# Shaping a Minibinder Against a RelE/ParE Family Toxin

A phenylalanine sits on a strand of the target, an aromatic side chain in a site rich in lysine and arginine. The target is a type II toxin-antitoxin system RelE/ParE family toxin from Gammaproteobacteria, and its designed partner is an 80-residue helical minibinder.

Target sequence: MQSNPVRVSFFRLDSGREPVREWLKSLRKEQRKAIGEDIKTLQFGWPVGMPLVRKLADDLCELRSDIPNGIARTFVTILDDQIVLLHGFVKKTMKIPPKELAVAKRRLARLRS

Starting binder: MRELTPDEVIEQLYAYYILFGPDSPEEQELKRASENHPLPDSPELRRLAEEIMEFLRRNTDNLEEFDRKMSRYMEALRRQ

Folding the sequences together gives this model.
Amino acid sequence: MQSNPVRVSFFRLDSGREPVREWLKSLRKEQRKAIGEDIKTLQFGWPVGMPLVRKLADDLCELRSDIPNGIARTFVTILDDQIVLLHGFVKKTMKIPPKELAVAKRRLARLRS
Amino acid sequence: MRELTPDEVIEQLYAYYILFGPDSPEEQELKRASENHPLPDSPELRRLAEEIMEFLRRNTDNLEEFDRKMSRYMEALRRQ
């Protein structure tokens, strides 16, 4: 029996700061809620693939959200008991800037060390 | 199945509030599932957790207030 959905957590820097939490708080409420609905789909419907989730590497996924007045990307890793939100941003261009992916990869590596 | 610690319940309630807004079905279910969980060991943490639960019962849309309550809770947790 599937008991509880895996929990959702924010990646935490050594300082205690949680950049994705701060990013989500910086968005409009309607935008946050749209991203939240997509995270809920991932939480309860895994495995999930394109168009919502793109697998980028072992243990690294990109959540692809349409939000009011924009497009958001949220990089996540899915562990046994949680979905860790690594990095998020609102797209300003059609391509994902390489620095955004690099941030997510560094945080994933940090989490695994 | 692993039970969430009191701190993990508080953190998950905060995540749900941020992601889904106040009084989401997910928030409600987590509160019900954690109804009989042990309270935090520290009297200070217990008081702060109750303040958060009272805030949630008011069902207000006030992320700034929850942020302040969470900051106090996390600060107290770091001192434990």
């Amino acid at each position: 029996m599937q008991s509880n959905p895996v929990r959702v957590s924010f990646f935490r820097l050594d300082s205690g700061r949680e950049p994705v939490r701060e990013w989500l708080k910086s968005l409009r409420k309607e935008q946050r809620k749209a991203i939240g609905e997509d995270i809920k789909t991932l939480q309860f419907g895994w495995p999930v693939g394109m168009p919502l989730v793109r697998k980028l590497a072992d243990d690294l996924c990109e959540l692809r959200s349409d939000i009011p007045n924009g497009i958001a990307r949220t990089f996540v890793t899915i562990l046994d008991d949680q979905i860790v939100l690594l990095h998020g941003f609102v797209k300003k261009t059609m391509k994902i800037p390489p620095k955004e992916l690099a941030v997510a990869k560094r945080r994933l590596a940090r989490l695994r060390s | 199945m692993r039970e969430l610690t009191p701190d993990e319940v508080i953190e998950q309630l905060y995540a749900y509030y941020i992601l889904f807004g106040p009084d989401s079905p997910e928030e409600q279910e987590l509160k019900r599932a954690s109804e009989n969980h042990p309270l935090p060991d520290s009297p200070e943490l217990r008081r702060l957790a109750e303040e958060i639960m009272e805030f949630l019962r008011r069902n207000t849309d006030n992320l700034e207030e929850f942020d302040r309550k969470m900051s106090r809770y996390m600060e107290a947790l770091r001192r434990q």

All structures and binding effects described here are computed rather than measured. Each mutant is made from the current lead, the best design so far, and compared with it. Residues belong to the binder unless assigned to the target.

## 1. A33→F

A33, in helix 2, has no lasting contact with the target. The A33→F mutant is likely to bind about as well as the current lead. The ring also finds no partner, which probably explains the indifference, and alanine stays.

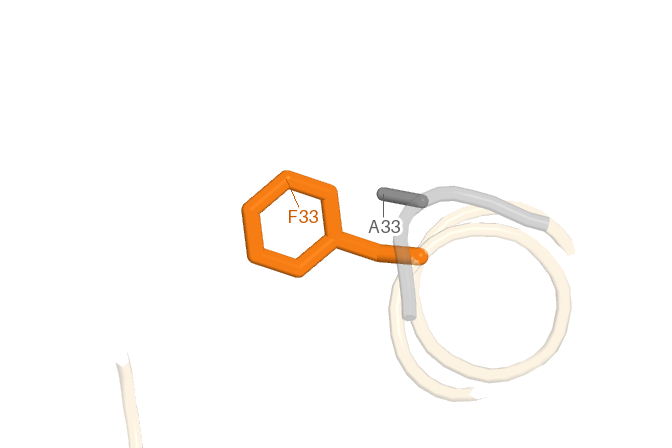
A33→F, with the old side chain gray and the new one orange; target residues, blue in close-ups, are too distant to appear here. The close-ups each come from a single predicted structure, whose polar contacts are dashed; only those that persist from model to model count as bonds in the text.

## 2. F20→E

F20, in helix 1, rests against target G36 and K40. The prediction for F20→E is reduced binding. Glutamate forms a salt bridge with target K40 but leaves G36, and binder L19 loses contact with target V8. The charge pair apparently cannot repay the lost nonpolar packing, so the mutant is set aside.

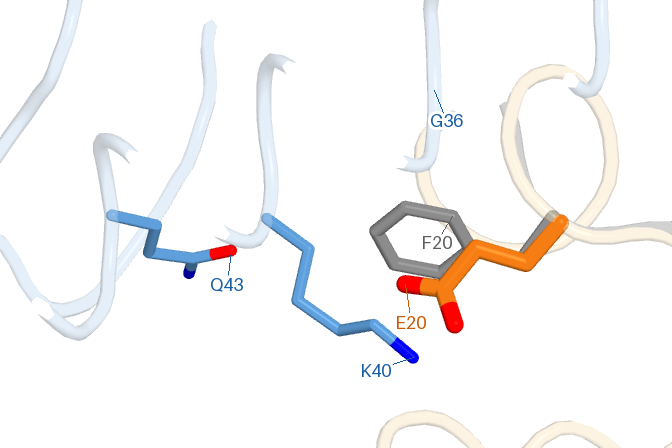
F20→E beside target G36, K40 and Q43.

## 3. A15→S

The methyl group of A15, in helix 1, meets target F10, the strand phenylalanine. Given A15→S, the model expects diminished binding. Serine only grazes target V8 and F10, and its hydroxyl is probably costly to strip of water against such a nonpolar surface. The lead is unchanged.

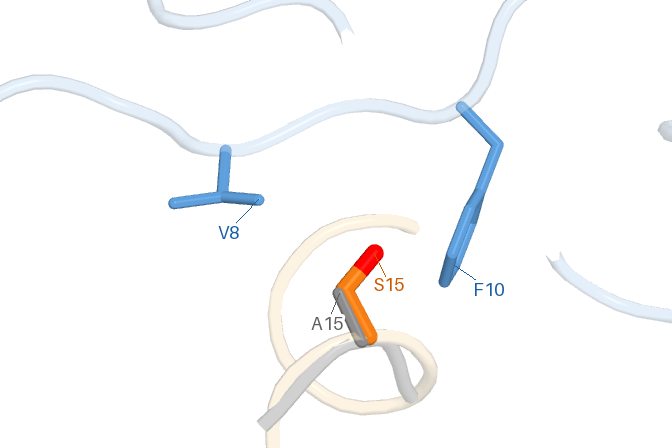
A15→S beside target V8 and F10.

## 4. Y14→R

Y14, in helix 1, lies against target R21 and hydrogen-bonds to it. The modeled complex suggests that Y14→R greatly tightens binding. Arginine packs against target F10 and forms a salt bridge with target E18, while binder E11 switches from target R12 to R7. Reaching an acid in this largely basic site seems to outweigh the nearby like charge of target R21. This mutant becomes the current lead.

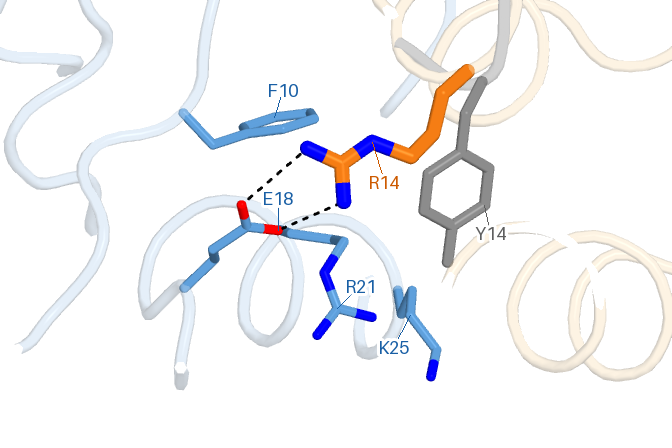
Y14→R among target F10, E18, R21 and K25.

## 5. R2→H, E8→F, D61→E and D67→E

All of these substitutions replace salt-bridging residues. Loop residues R2 and D61 pair with target D81 and K29 respectively, E8 in helix 1 with target R7, and D67 in helix 4 with target R21 and K25. If they are introduced together, the predicted verdict is impaired binding.

H2 turns to target N4, and F8 touches target R7 without a charge to offer. E61 keeps its bridge, but E67 and binder E64 lose theirs to target K25. Lost charge pairing is a plausible cause, though no single substitution can be blamed from this mutant. None is kept.

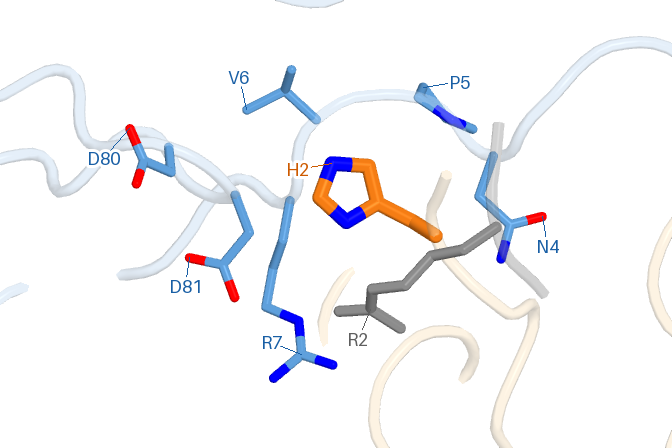
R2→H near target N4, P5, V6, R7, D80 and D81.

## 6. R14→I, L19→Q, D67→W and S71→W

In helix 1, R14 pairs with target E18, and L19 nestles against target L24, G36 and I39. In helix 4, D67 bridges target R21 and K25, while S71 brushes target R21. The mutant is likely to bind far less avidly than the current lead and is discarded. It cannot be placed reliably on the target, so its contacts are unknown. Removing charge pairs while putting an amide in a nonpolar patch may be too much at once.

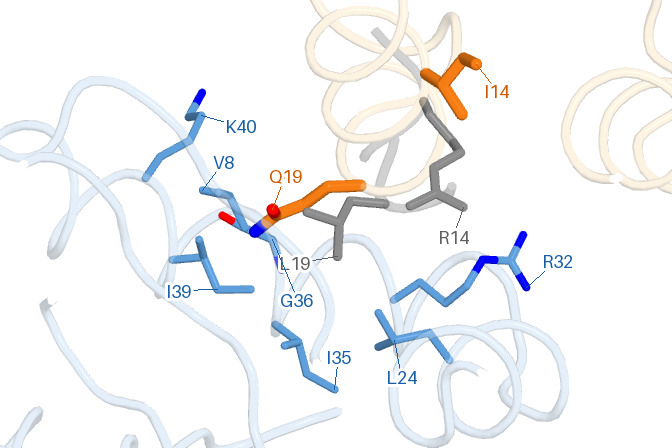
L19→Q and R14→I, with the mutant overlaid on the earlier design's pose, near target V8, L24, R32, I35, G36, I39 and K40.

## 7. R2→K, R14→T, F20→V and D61→W

R2, R14 and D61 pair with target D81, E18 and K29 respectively, and F20 covers target K33, G36, E37 and K40. For these substitutions, the predicted call is sharply reduced binding. No dependable arrangement of the complex emerges, and the lead stands. Like mutant 6, this one loses R14, a suggestive overlap that does not isolate a cause.

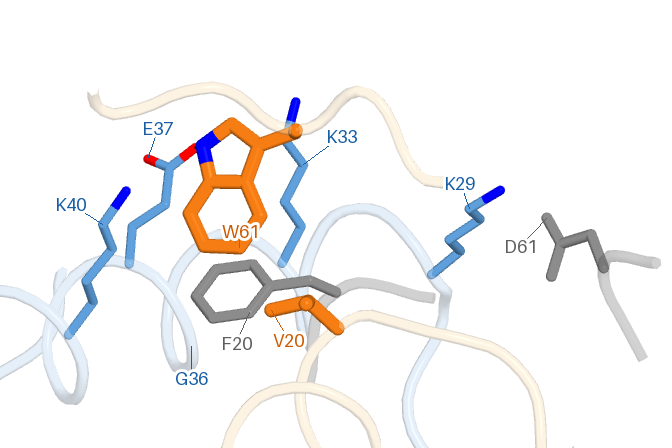
F20→V and D61→W with target K29, K33, G36, E37 and K40.

## 8. D61→E

Loop residue D61 pairs with target K29. Given D61→E alone, the model expects weaker binding. The longer acid reaches both target K29 and R32, yet binder R14 and I18 lose their packing against target F10. A gain at the loop may come at the expense of seating helix 1, so aspartate stays.

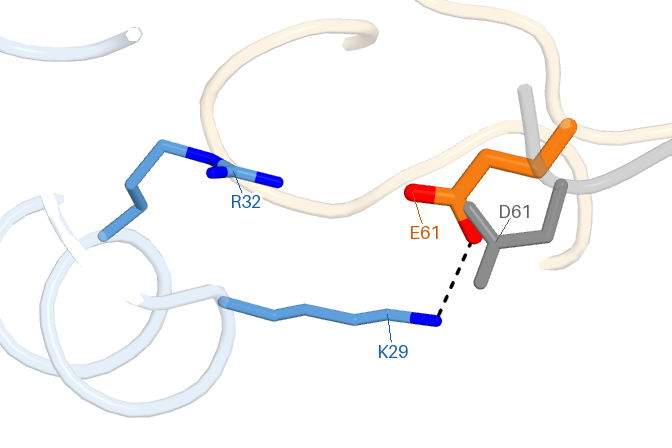
D61→E beside target K29 and R32.

## 9. A15→V and E29→A

A15 touches target F10, whereas E29, in helix 2, has no persistent target partner. The modeled complex suggests that A15→V with E29→A tightens binding. V15 contacts both target V8 and F10, and A29 remains unengaged. Fuller nonpolar packing is the likelier explanation and agrees with the serine result, although the pair is not separated. Both substitutions pass into the lead.

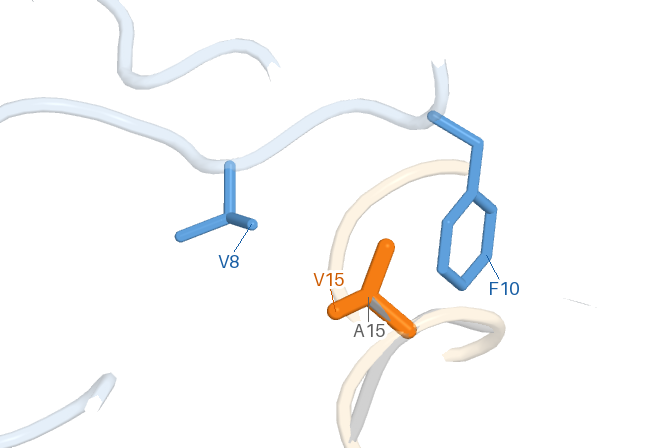
A15→V beside target V8 and F10.

## 10. N36→Q

N36, in helix 2, makes no sustained target contact. If N36→Q is introduced, the predicted verdict is essentially no change in binding. The longer amide likewise engages nothing on the target and is not adopted.

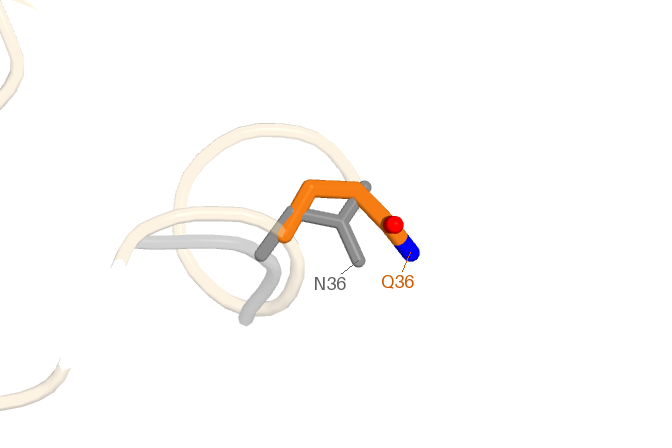
N36→Q, with no target residue near enough to draw.

## 11. Y16→F

Y16, in helix 1, leans on target K40 and hydrogen-bonds to target Q43. The Y16→F mutant is likely to bind about as avidly as the current lead. The ring contact survives while the hydrogen bond disappears, suggesting that the hydroxyl adds little, perhaps because water is an equally good partner. Tyrosine remains.

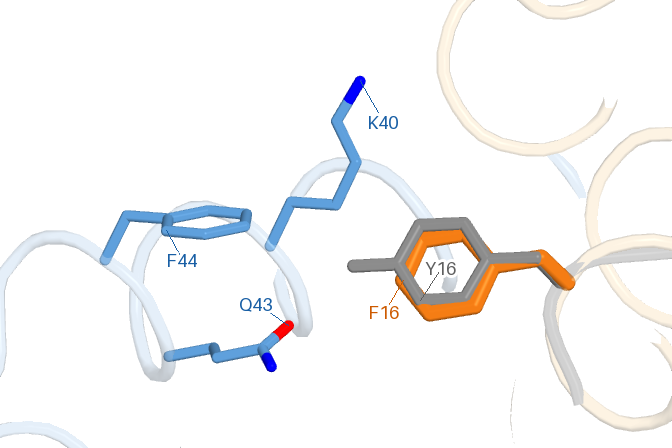
Y16→F near target K40, Q43 and F44.

## 12. P6→Y, V9→L, F20→L and S34→L

P6 and V9 in helix 1 and S34 in helix 2 lack stable target contacts, while F20 spans target K33, G36, E37 and K40. The prediction for the combined substitutions is enhanced binding.

L20 holds the same patch except for target K40, and the other new residues stay out of contact. The contacts do not explain the gain. Leucine might fit better, or the other changes might stabilize the binder's helices. The whole set is carried forward.

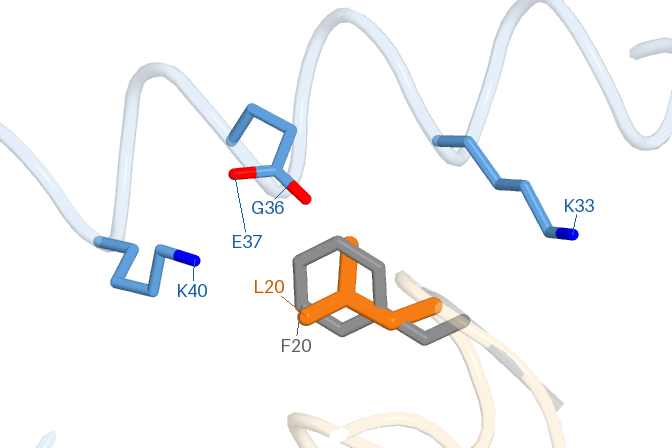
F20→L with target K33, G36, E37 and K40.

## 13. L19→F and E26→P

L19 sits against target L24, G36 and I39, and E26, in helix 2, forms a salt bridge with target K40. Given L19→F and E26→P, the model expects diminished binding.

F19 additionally reaches target I35 and L85, while P26 touches target K40 without the bridge. The ring may crowd its recess, or proline may distort helix 2. More extensive contact evidently need not mean a better fit, and neither substitution is retained.

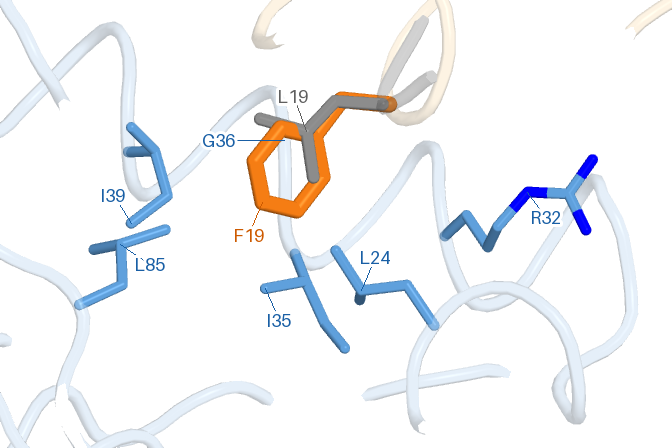
L19→F among target L24, R32, I35, G36, I39 and L85.

## 14. Y6→P, R14→Y, L20→F and L34→S

These substitutions restore starting residues. Y6 and L34 have no regular target partners, R14 pairs with target E18, and L20 lies over target K33, G36 and E37. The modeled complex suggests that the reversions greatly loosen binding.

Y14 regains its hydrogen bond to target R21 but gives up the salt bridge, and F20 again reaches target K40. Mutant 4 points to position 14 as a major cause, although undoing most of mutant 12 may contribute. The lead stands.

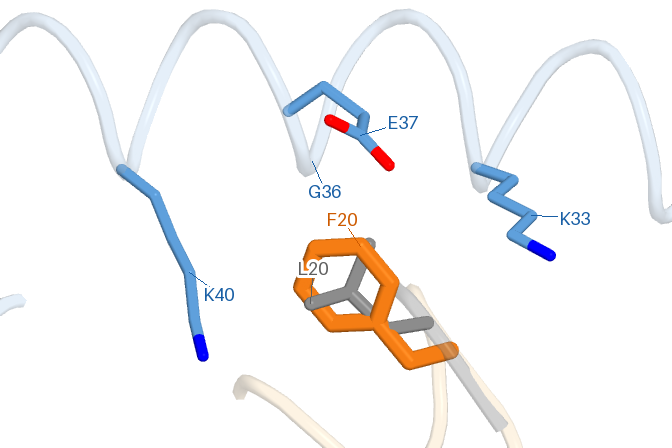
L20→F with target K33, G36, E37 and K40.

## 15. E11→W and I18→D

In helix 1, E11 pairs with target R7, and I18 fits against target F10, R21 and L24. If E11→W and I18→D are introduced, the predicted verdict is severely impaired binding.

W11 merely skims target R7 and S9. D18 gains a salt bridge with target R21 but forfeits isoleucine's packing. As in mutant 2, an acid seems a poor exchange for nonpolar contact, though the lost E11 bridge may matter too. Both substitutions are dropped.

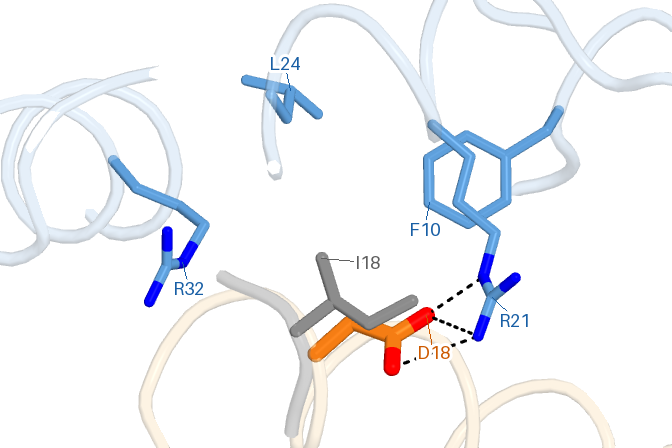
I18→D among target F10, R21, L24 and R32.

## 16. E26→K

E26 lies along target K40 and pairs with its charge. The E26→K mutant is likely to bind about as well as the current lead. Lysine loses the bridge but packs against target K40 and F44, so either the bridge is dispensable or the new packing compensates. Its loss alone is thus a doubtful explanation for mutant 13. Glutamate stays.

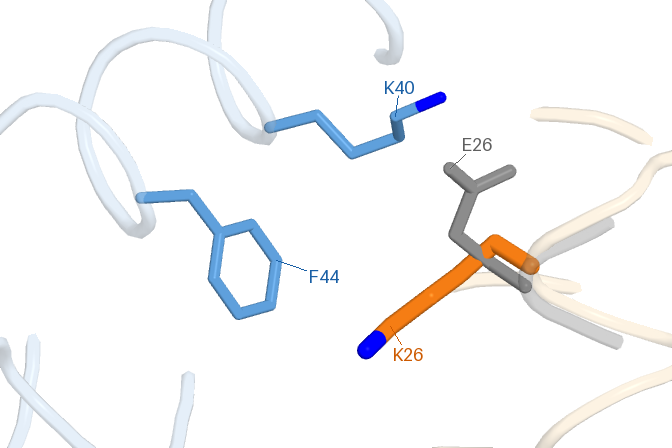
E26→K beside target K40 and F44.

## 17. D67→W and R78→D

In helix 4, D67 bridges target R21 and K25, while R78 touches the like-charged target R12. The predicted call for D67→W with R78→D is greatly reduced binding.

D78 now pairs with target R12, but W67 retains only packing against target R21. Because the change at 78 looks electrostatically favorable, the loss of D67's bridges is the likelier cause, though it is not tested alone. The mutant is set aside.

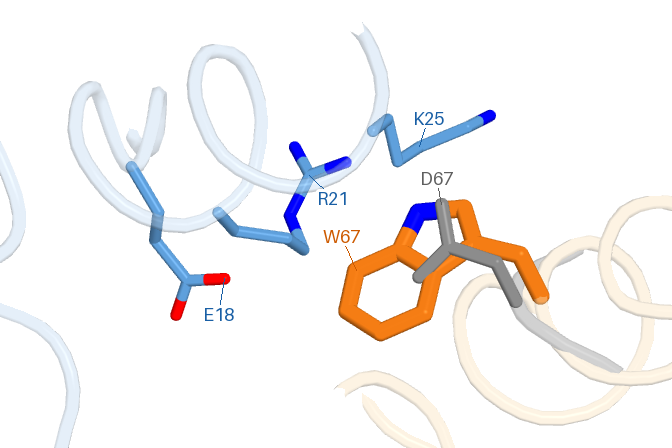
D67→W near target E18, R21 and K25.

## The final design and what the target wants

The best design overall is mutant 12, which is predicted to bind far better than the start. It carries P6→Y, V9→L, Y14→R, A15→V, F20→L, E29→A and S34→L.

Final binder: MRELTYDELIEQLRVYYILLGPDSPEEQALKRALENHPLPDSPELRRLAEEIMEFLRRNTDNLEEFDRKMSRYMEALRRQ

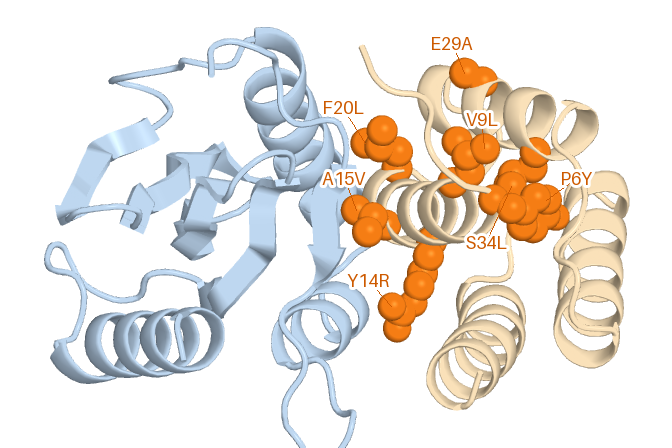
The final complex, with the target pale blue, the binder pale orange and side chains that differ from the start as orange spheres.

The predictions favor an interface carried by helix 1. The clearest preference is for arginine over tyrosine at position 14, within reach of target E18. Beside it, they favor an aliphatic face: V15 against target V8 and F10, I18 against target F10 and L24, L19 against target L24 and I39, and L20 over target G36. Support for these exact side chains comes mostly from combined substitutions.

Around that face, the favored designs keep acids opposite the target's bases: E11 for target R7, D61 for target K29, and D67 for target R21 and K25. At position 61, aspartate fares better than glutamate. Positions 16, 26, 33 and 36 tolerate the single substitutions tried.

The predictions argue against polar or charged residues on the nonpolar face, even where they offer a salt bridge, and against combinations that remove R14 or D67.